The target is the YjeF C-terminal domain-containing protein from Natrialbaceae, and the binder is a 66-residue minibinder.

Target sequence: MGRLQRTLSNISEETGAVVTLTGNVDEIVADGERERNETGTSALTVAGTGDTMAGITASLLGQGMDRGDAAELGAWILGKSGELATAEYGPGVLATDVIDRIPDTIR
Starting binder sequence: MEEAIRALNEVIERINGGKSVSFTLENVKGTFVLNIDVNPDYPMSDEDEALLTEALEVLMEEMKKQ

The two are predicted to dock like this:
Amino acid sequence: MGRLQRTLSNISEETGAVVTLTGNVDEIVADGERERNETGTSALTVAGTGDTMAGITASLLGQGMDRGDAAELGAWILGKSGELATAEYGPGVLATDVIDRIPDTIR
Amino acid sequence: MEEAIRALNEVIERINGGKSVSFTLENVKGTFVLNIDVNPDYPMSDEDEALLTEALEVLMEEMKKQ
């Protein structure tokens, strides 16, 4: 797993891409400016939420946010949504539960 | 770029029948957004991880050309 994480970090540095690793690990959000999100990490460990994070980040980029800000806010939004879903549903939270809380987070 | 993505998909399919890992790649106004999603129910061997990272390095070189 450390090899994959290093490779993804290198991709972010070399290409300027916003890069995330989700599903199994709760600690790595890789981009050119930030190595991990300190808030809302529980959502990053729920399998199946990674493409949602990429979609939020892509939407923010499409609205003109720079890549560092988009990655940071996207991770925060997903992480906060995961906290809300976990508070409501407990340890059995599913990816769809996290996704359903996103509108509450971005109000 | 298509050739690198095809090679990455082929490697992913070889790793536990495509169940261990998936990816998305978008280009949003010149910034790439790449997500790698791993499935802990189907852990990758060290050799599978090495194959995956090699394919990702090829993709990185194509992304740098953009």

Structures here are computed, and changes in binding are judged with a structure prediction model, not measured in the lab.

In the F32V/D37N/M60N variant, predicted recognition of the target is about equal to that of the parent, here the starting design. In the binder's second strand, Val32 keeps both the packing on target Ala17 and the strand pairing with target Val18 that Phe32 has. Asn37 keeps the hydrogen bond to target Thr22 but loses the one to the backbone of target Gly23. On the second helix, Met60 packs on target Asn10, Ile11 and Glu14, whereas Asn60 packs only on Ile11 and hydrogen-bonds to Glu14. A polar contact may be standing in for lost nonpolar packing, but three replacements together cannot show what each one does. The parent stays as it is.

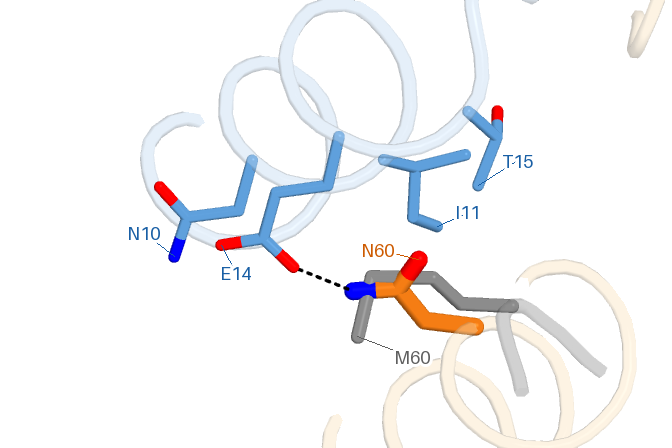
Close-up of M60N, with the old side chain in gray, the new one in orange and target residues Asn10, Ile11, Glu14 and Thr15 in blue. These views use one predicted model apiece and draw its polar contacts as dashes; the text goes by what most predictions agree on, which may be fewer bonds.

The modelled affinity of the I36L variant, set against the parent, comes out ahead. Position 36 is in the second strand, where Ile36 packs on target Leu8 and Leu21 while its backbone pairs with target Thr20 and Thr22. Leu36 keeps all of this and adds packing on target Leu4. The likely reason is that one more nonpolar contact suits this greasy patch of leucines. Nearby, binder Asp37 also gains a hydrogen bond to the backbone of target Gly48. I36L is carried forward, and the parent now has Leu36.

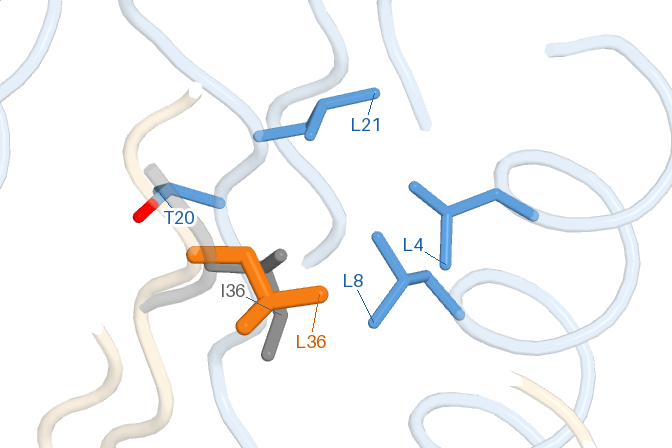
Close-up of I36L beside target residues Leu4, Leu8, Thr20 and Leu21.

There is reason to expect that T53Q makes binding to the target weaker. Thr53 sits on the second helix, hydrogen-bonded to target Arg3 and packed on target Arg3, Leu4 and Thr7. Gln53 keeps the hydrogen bond but no longer packs on Leu4. Binder Glu49, on the same helix, also loses its packing on target Met1 and its hydrogen bond to the backbone of Leu4. A longer, more polar side chain is probably a poorer neighbor for Leu4 than compact threonine. The parent keeps Thr53.

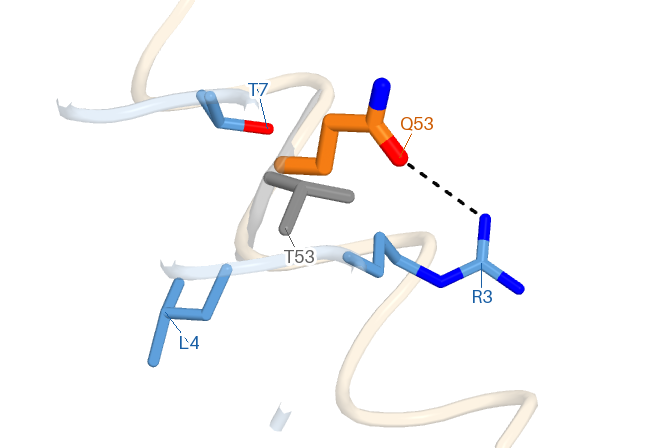
Close-up of T53Q beside target residues Arg3, Leu4 and Thr7.

In the E49I variant, predicted recognition of the target is poorer than in the parent. Glu49, on the second helix, hydrogen-bonds to the backbone of target Met1 and Leu4 and packs on both residues. Ile49 is left with packing on Met1 alone. The simplest inference is that isoleucine, with no polar group in its side chain, cannot replace those hydrogen bonds. Glu49 stays in the parent.

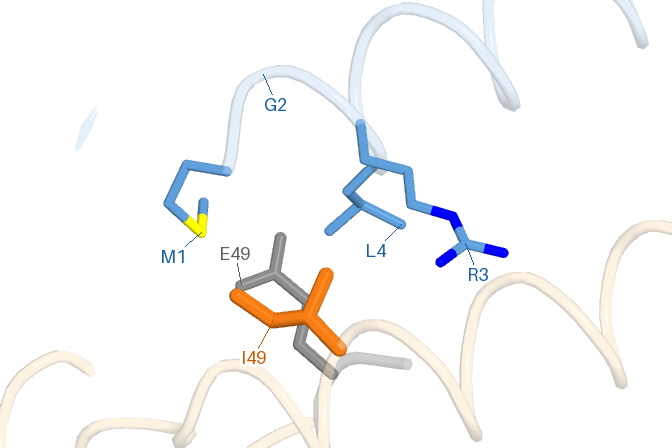
Close-up of E49I beside target residues Met1, Gly2, Arg3 and Leu4.

The computed affinity of the P40V variant, set against the parent, comes out behind. Pro40 lies in the loop after the second strand and makes only slight contact with target Gly23 and Ala47. Val40 packs on target Asn24 instead, so the local change looks like a small gain and does not explain the result. The losses are farther off: binder Asn35 gives up its hydrogen bond to target Thr22, Asp37 its hydrogen bond to the backbone of target Gly48, and Val33 its packing on target Thr57. These may account for the drop. Pro40 is retained.

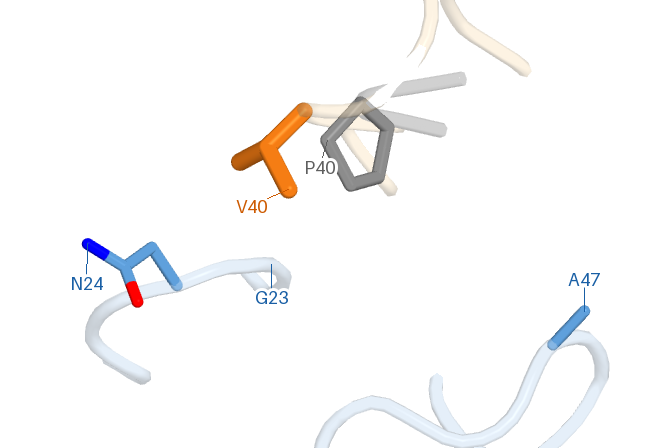
Close-up of P40V beside target residues Gly23, Asn24 and Ala47.

There is reason to expect that L34V/P40A/L56I makes binding to the target weaker. In the second strand, Val34 still packs on target Val19 and pairs with target Val18 and Thr20, with one further backbone hydrogen bond to Thr20. Ala40 loses the slight loop contact that Pro40 has. On the second helix, Leu56 packs on target Ile11, while Ile56 packs on target Thr7. Binder Glu57 gains a salt bridge with target Arg3, but Glu49 and Leu52 both lose their packing on target Leu4. Reduced nonpolar packing on the target's leucine and isoleucine side chains may outweigh the new charge pair, though the blame cannot be divided among the three replacements. None is kept.

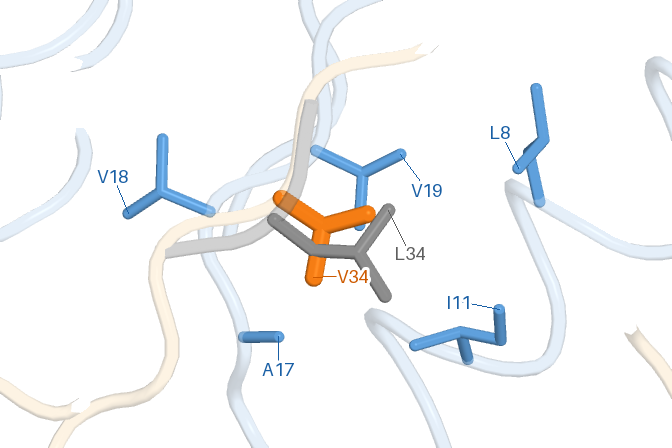
Close-up of L34V beside target residues Leu8, Ile11, Ala17, Val18 and Val19.

In the F32V variant, predicted recognition of the target is poorer than in the parent. This replacement also appears in the opening trio, which comes out even, but here it stands alone and on a parent with Leu36. Phe32 packs on target Ala17 and pairs through its backbone with target Val18, and Val32 does the same. Losses appear at other binder residues: Val33 no longer packs on target Ala58, nor Leu36 on target Leu8. The contacts at position 32 do not themselves explain the result. Phe32 stays.

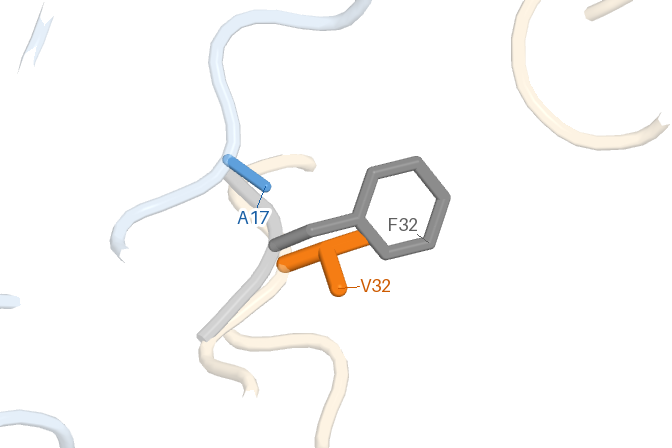
Close-up of F32V beside target residue Ala17.

The modelled affinity of the N35V variant, set against the parent, comes out ahead. Asn35, in the second strand, hydrogen-bonds to target Thr20, both side chain and backbone, and to target Thr22, and it packs on target Gly50. Val35 gives up all of those hydrogen bonds, keeps Gly50 and adds packing on target Met53 and Ala54. A nonpolar side chain probably suits these neighbors better than a polar amide does. Binder Thr24 also comes to pack on Ala54, while Lys29 loses its contacts with target Gly62. N35V is carried forward, so the parent now has Val35 and Leu36.

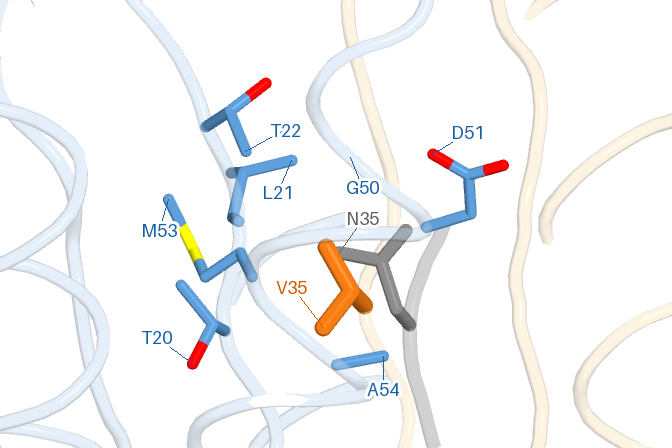
Close-up of N35V beside target residues Thr20, Leu21, Thr22, Gly50, Asp51, Met53 and Ala54.

There is reason to expect that K29H/V35F/K64H makes binding to the target much weaker. Position 29, in a loop, makes only slight contact with target Gly62 before and after. Phe35 still packs on target Met53 and Ala54 and reaches Thr20, but loses Gly50. On the second helix, Lys64 packs on target Glu14 and forms a salt bridge with it, and His64 keeps only slight contact there. Binder Thr24 also comes away from target Asp51 and Ala54. Loss of the charge pair with Glu14 is a plausible cost, but the bulkier ring at position 35 could matter as much, and nothing here separates them. The parent is unchanged.

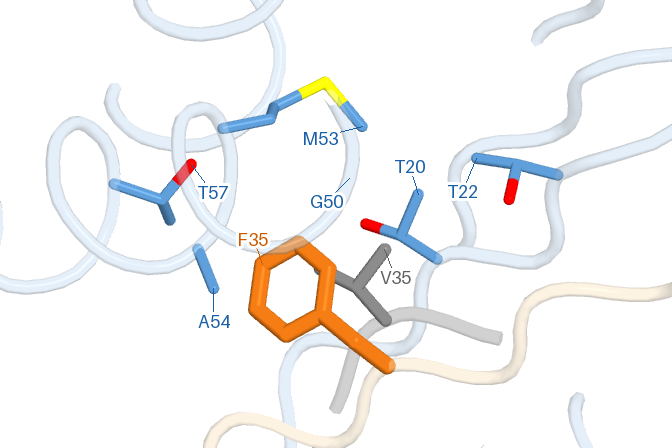
Close-up of V35F beside target residues Thr20, Thr22, Gly50, Met53, Ala54 and Thr57.

In the D37E/M44Y/E57D variant, predicted recognition of the target is improved over the parent. Asp37, at the end of the second strand, hydrogen-bonds to target Thr22 and to the backbone of target Gly50. Glu37 drops Thr22 and hydrogen-bonds to the backbone of both Gly48 and Gly50. Tyr44, in a loop, touches target Leu4 as lightly as Met44 does, and Asp57, on the second helix, keeps only a light contact with target Thr7. Binder Leu56 gains packing on target Thr7 and Ile11. Glutamate keeps the negative charge on a longer side chain, which may help it serve both glycines, but the gain belongs to the three replacements jointly. All three enter the parent.

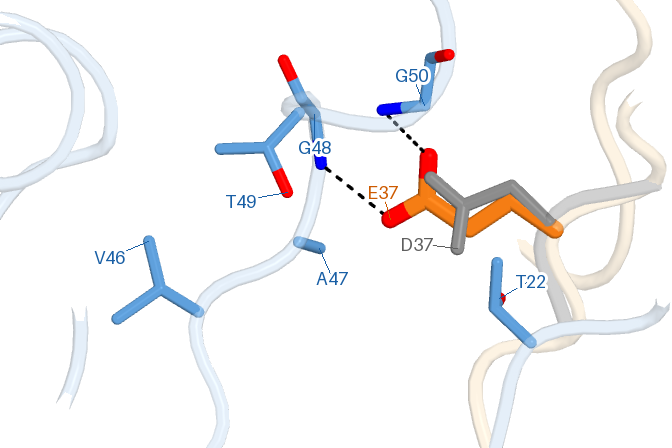
Close-up of D37E beside target residues Thr22, Val46, Ala47, Gly48, Thr49 and Gly50.

The computed affinity of the T24Q/F32K/E49L variant, set against the parent, comes out behind. Gln24, in the first strand, packs on target Asp51 and Ala54 just as Thr24 does. Lys32 keeps the packing on target Ala17 and the pairing with target Val18. Leu49 loses the packing that Glu49 has on target Leu4 and only grazes Met1 and Arg3. Several nonpolar contacts appear elsewhere, including binder Leu36 on target Leu8, so the contacts do not fully explain the drop, and no single replacement can be blamed. The parent stands.

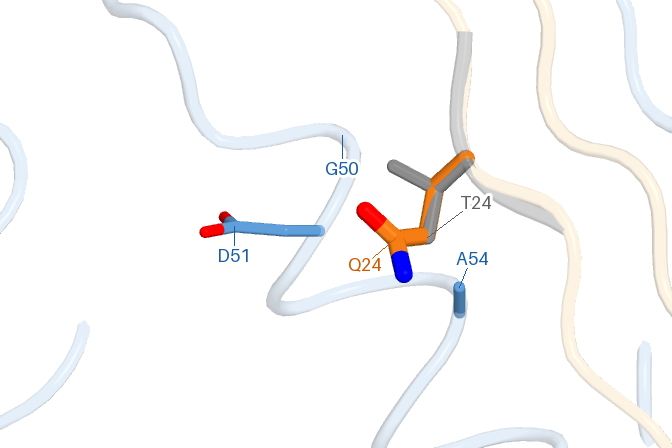
Close-up of T24Q beside target residues Gly50, Asp51 and Ala54.

There is reason to expect that T53D makes binding to the target weaker. Thr53 again starts out hydrogen-bonded to target Arg3 and packed on Arg3, Leu4 and Thr7. Asp53 still packs on Arg3 and gains a hydrogen bond to Thr7, but loses its hydrogen bond to Arg3 and its packing on Leu4. As with glutamine, contact with Leu4 disappears, and a charged group is likely a poor match for that nonpolar side chain. Thr53 remains.

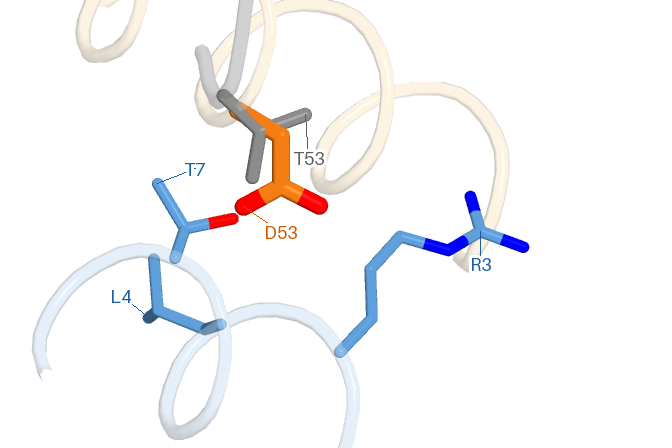
Close-up of T53D beside target residues Arg3, Leu4 and Thr7.

In the F32Y variant, predicted recognition of the target is poorer than in the parent. Tyr32 keeps the packing on target Ala17 and the backbone pairing with target Val18. Elsewhere, binder Val33 loses its packing on Val18 and Leu56 its packing on target Ile11. Tyrosine differs from phenylalanine only by a hydroxyl group, and the contacts at this position do not show why that should matter. Phe32 is kept.

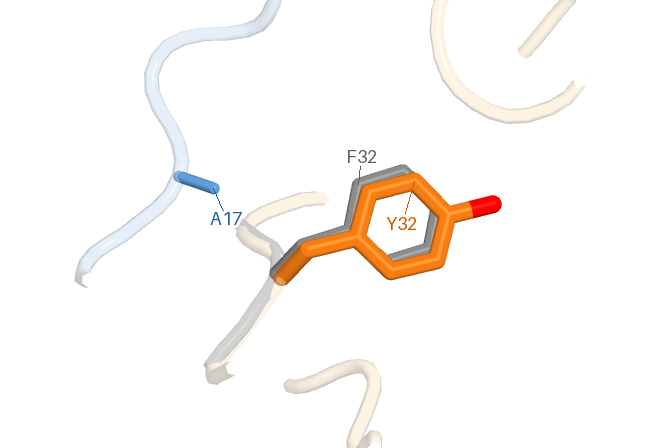
Close-up of F32Y beside target residue Ala17.

The modelled affinity of the V28W variant, set against the parent, comes out far behind. Val28, in the first strand, packs on target Ala58 and Leu61. Trp28 holds both contacts and adds target Gly62, yet the prediction drops sharply. Tryptophan is much larger than valine, and the likeliest reading is that this spot has little room for it. Val28 stays.

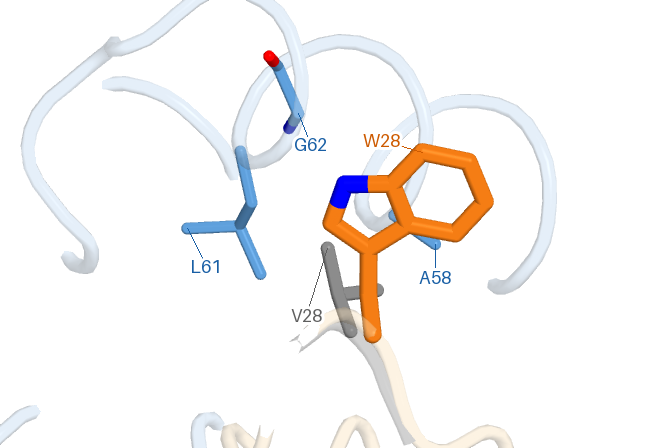
Close-up of V28W beside target residues Ala58, Leu61 and Gly62.

There is reason to expect that V35N makes binding to the target much weaker. This puts back the starting design's asparagine, now in the improved parent. Asn35 regains a hydrogen bond to target Thr20 and still packs on target Gly50, but loses Ala54. Binder Thr24 also loses its packing on target Asp51 and Ala54. The inference matches the one drawn from N35V: nonpolar packing seems worth more here than a polar group. Val35 is retained.

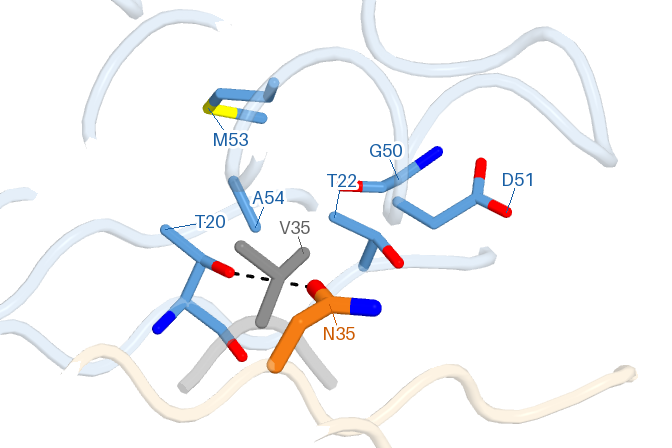
Close-up of V35N beside target residues Thr20, Thr22, Gly50, Asp51, Met53 and Ala54.

In the T31W variant, predicted recognition of the target is far poorer than in the parent. Thr31, at the start of the second strand, packs on target Arg67. Trp31 adds packing on target Leu61, but binder Val28 loses its own contact with Leu61, and Val33 loses target Val18. The bulky ring probably crowds its neighbors. Thr31 stays.

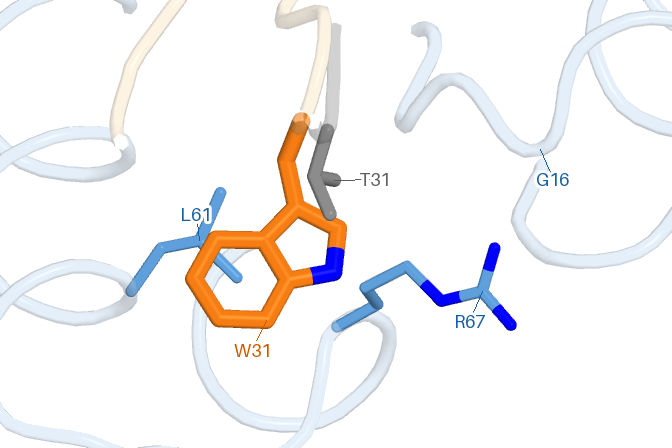
Close-up of T31W beside target residues Gly16, Leu61 and Arg67.

The overall best is therefore the D37E/M44Y/E57D variant, which also carries I36L and N35V. It is predicted to bind far better than the starting design, and its modelled interface is confident.

Final binder sequence: MEEAIRALNEVIERINGGKSVSFTLENVKGTFVLVLEVNPDYPYSDEDEALLTEALDVLMEEMKKQ

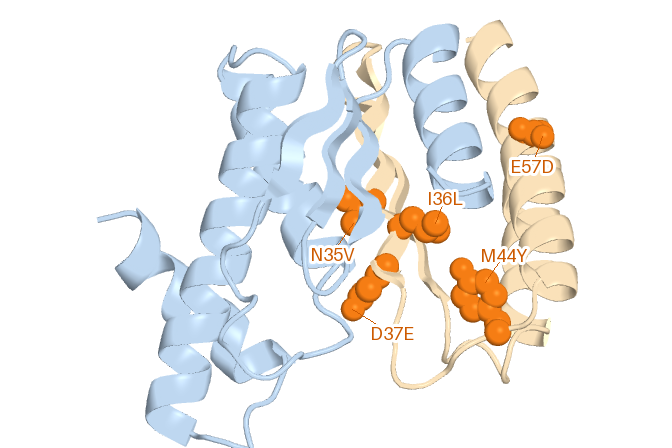
The whole final complex, with the target in pale blue, the binder in pale orange and the side chains that differ from the start as orange spheres.

For this target, the predictions favor a binder whose second strand pairs with target Val18, Thr20 and Thr22 while its second helix covers target Arg3 to Thr15. In the strand, position 35 wants a compact nonpolar side chain against Gly50 and Ala54: valine beats asparagine in both directions, and phenylalanine appears only in a much weaker trio. Position 36 favors leucine over isoleucine, beside Leu4 and Leu21. Position 32 favors phenylalanine over valine or tyrosine when each is tried alone, for reasons the contacts leave open. At position 37, an acidic side chain facing the backbone of Gly48 and Gly50 looks useful, though the preference for glutamate over aspartate rests on a joint change.

On the helix, position 53 favors small threonine, which serves both Arg3 and Leu4, over glutamine or aspartate. Position 49 favors glutamate over isoleucine, and leucine fares no better within a trio. Lys64 pairs with Glu14, and keeping that charge seems prudent, though its loss is never tested alone. Met60 packs on Asn10, Ile11 and Glu14, but whether asparagine would serve as well is unsettled.

The clearest thing to avoid is bulk near Ala58, Leu61 and Arg67: tryptophan at position 28 or 31 adds contacts and is still predicted to bind far worse. More contacts do not by themselves mean a better fit.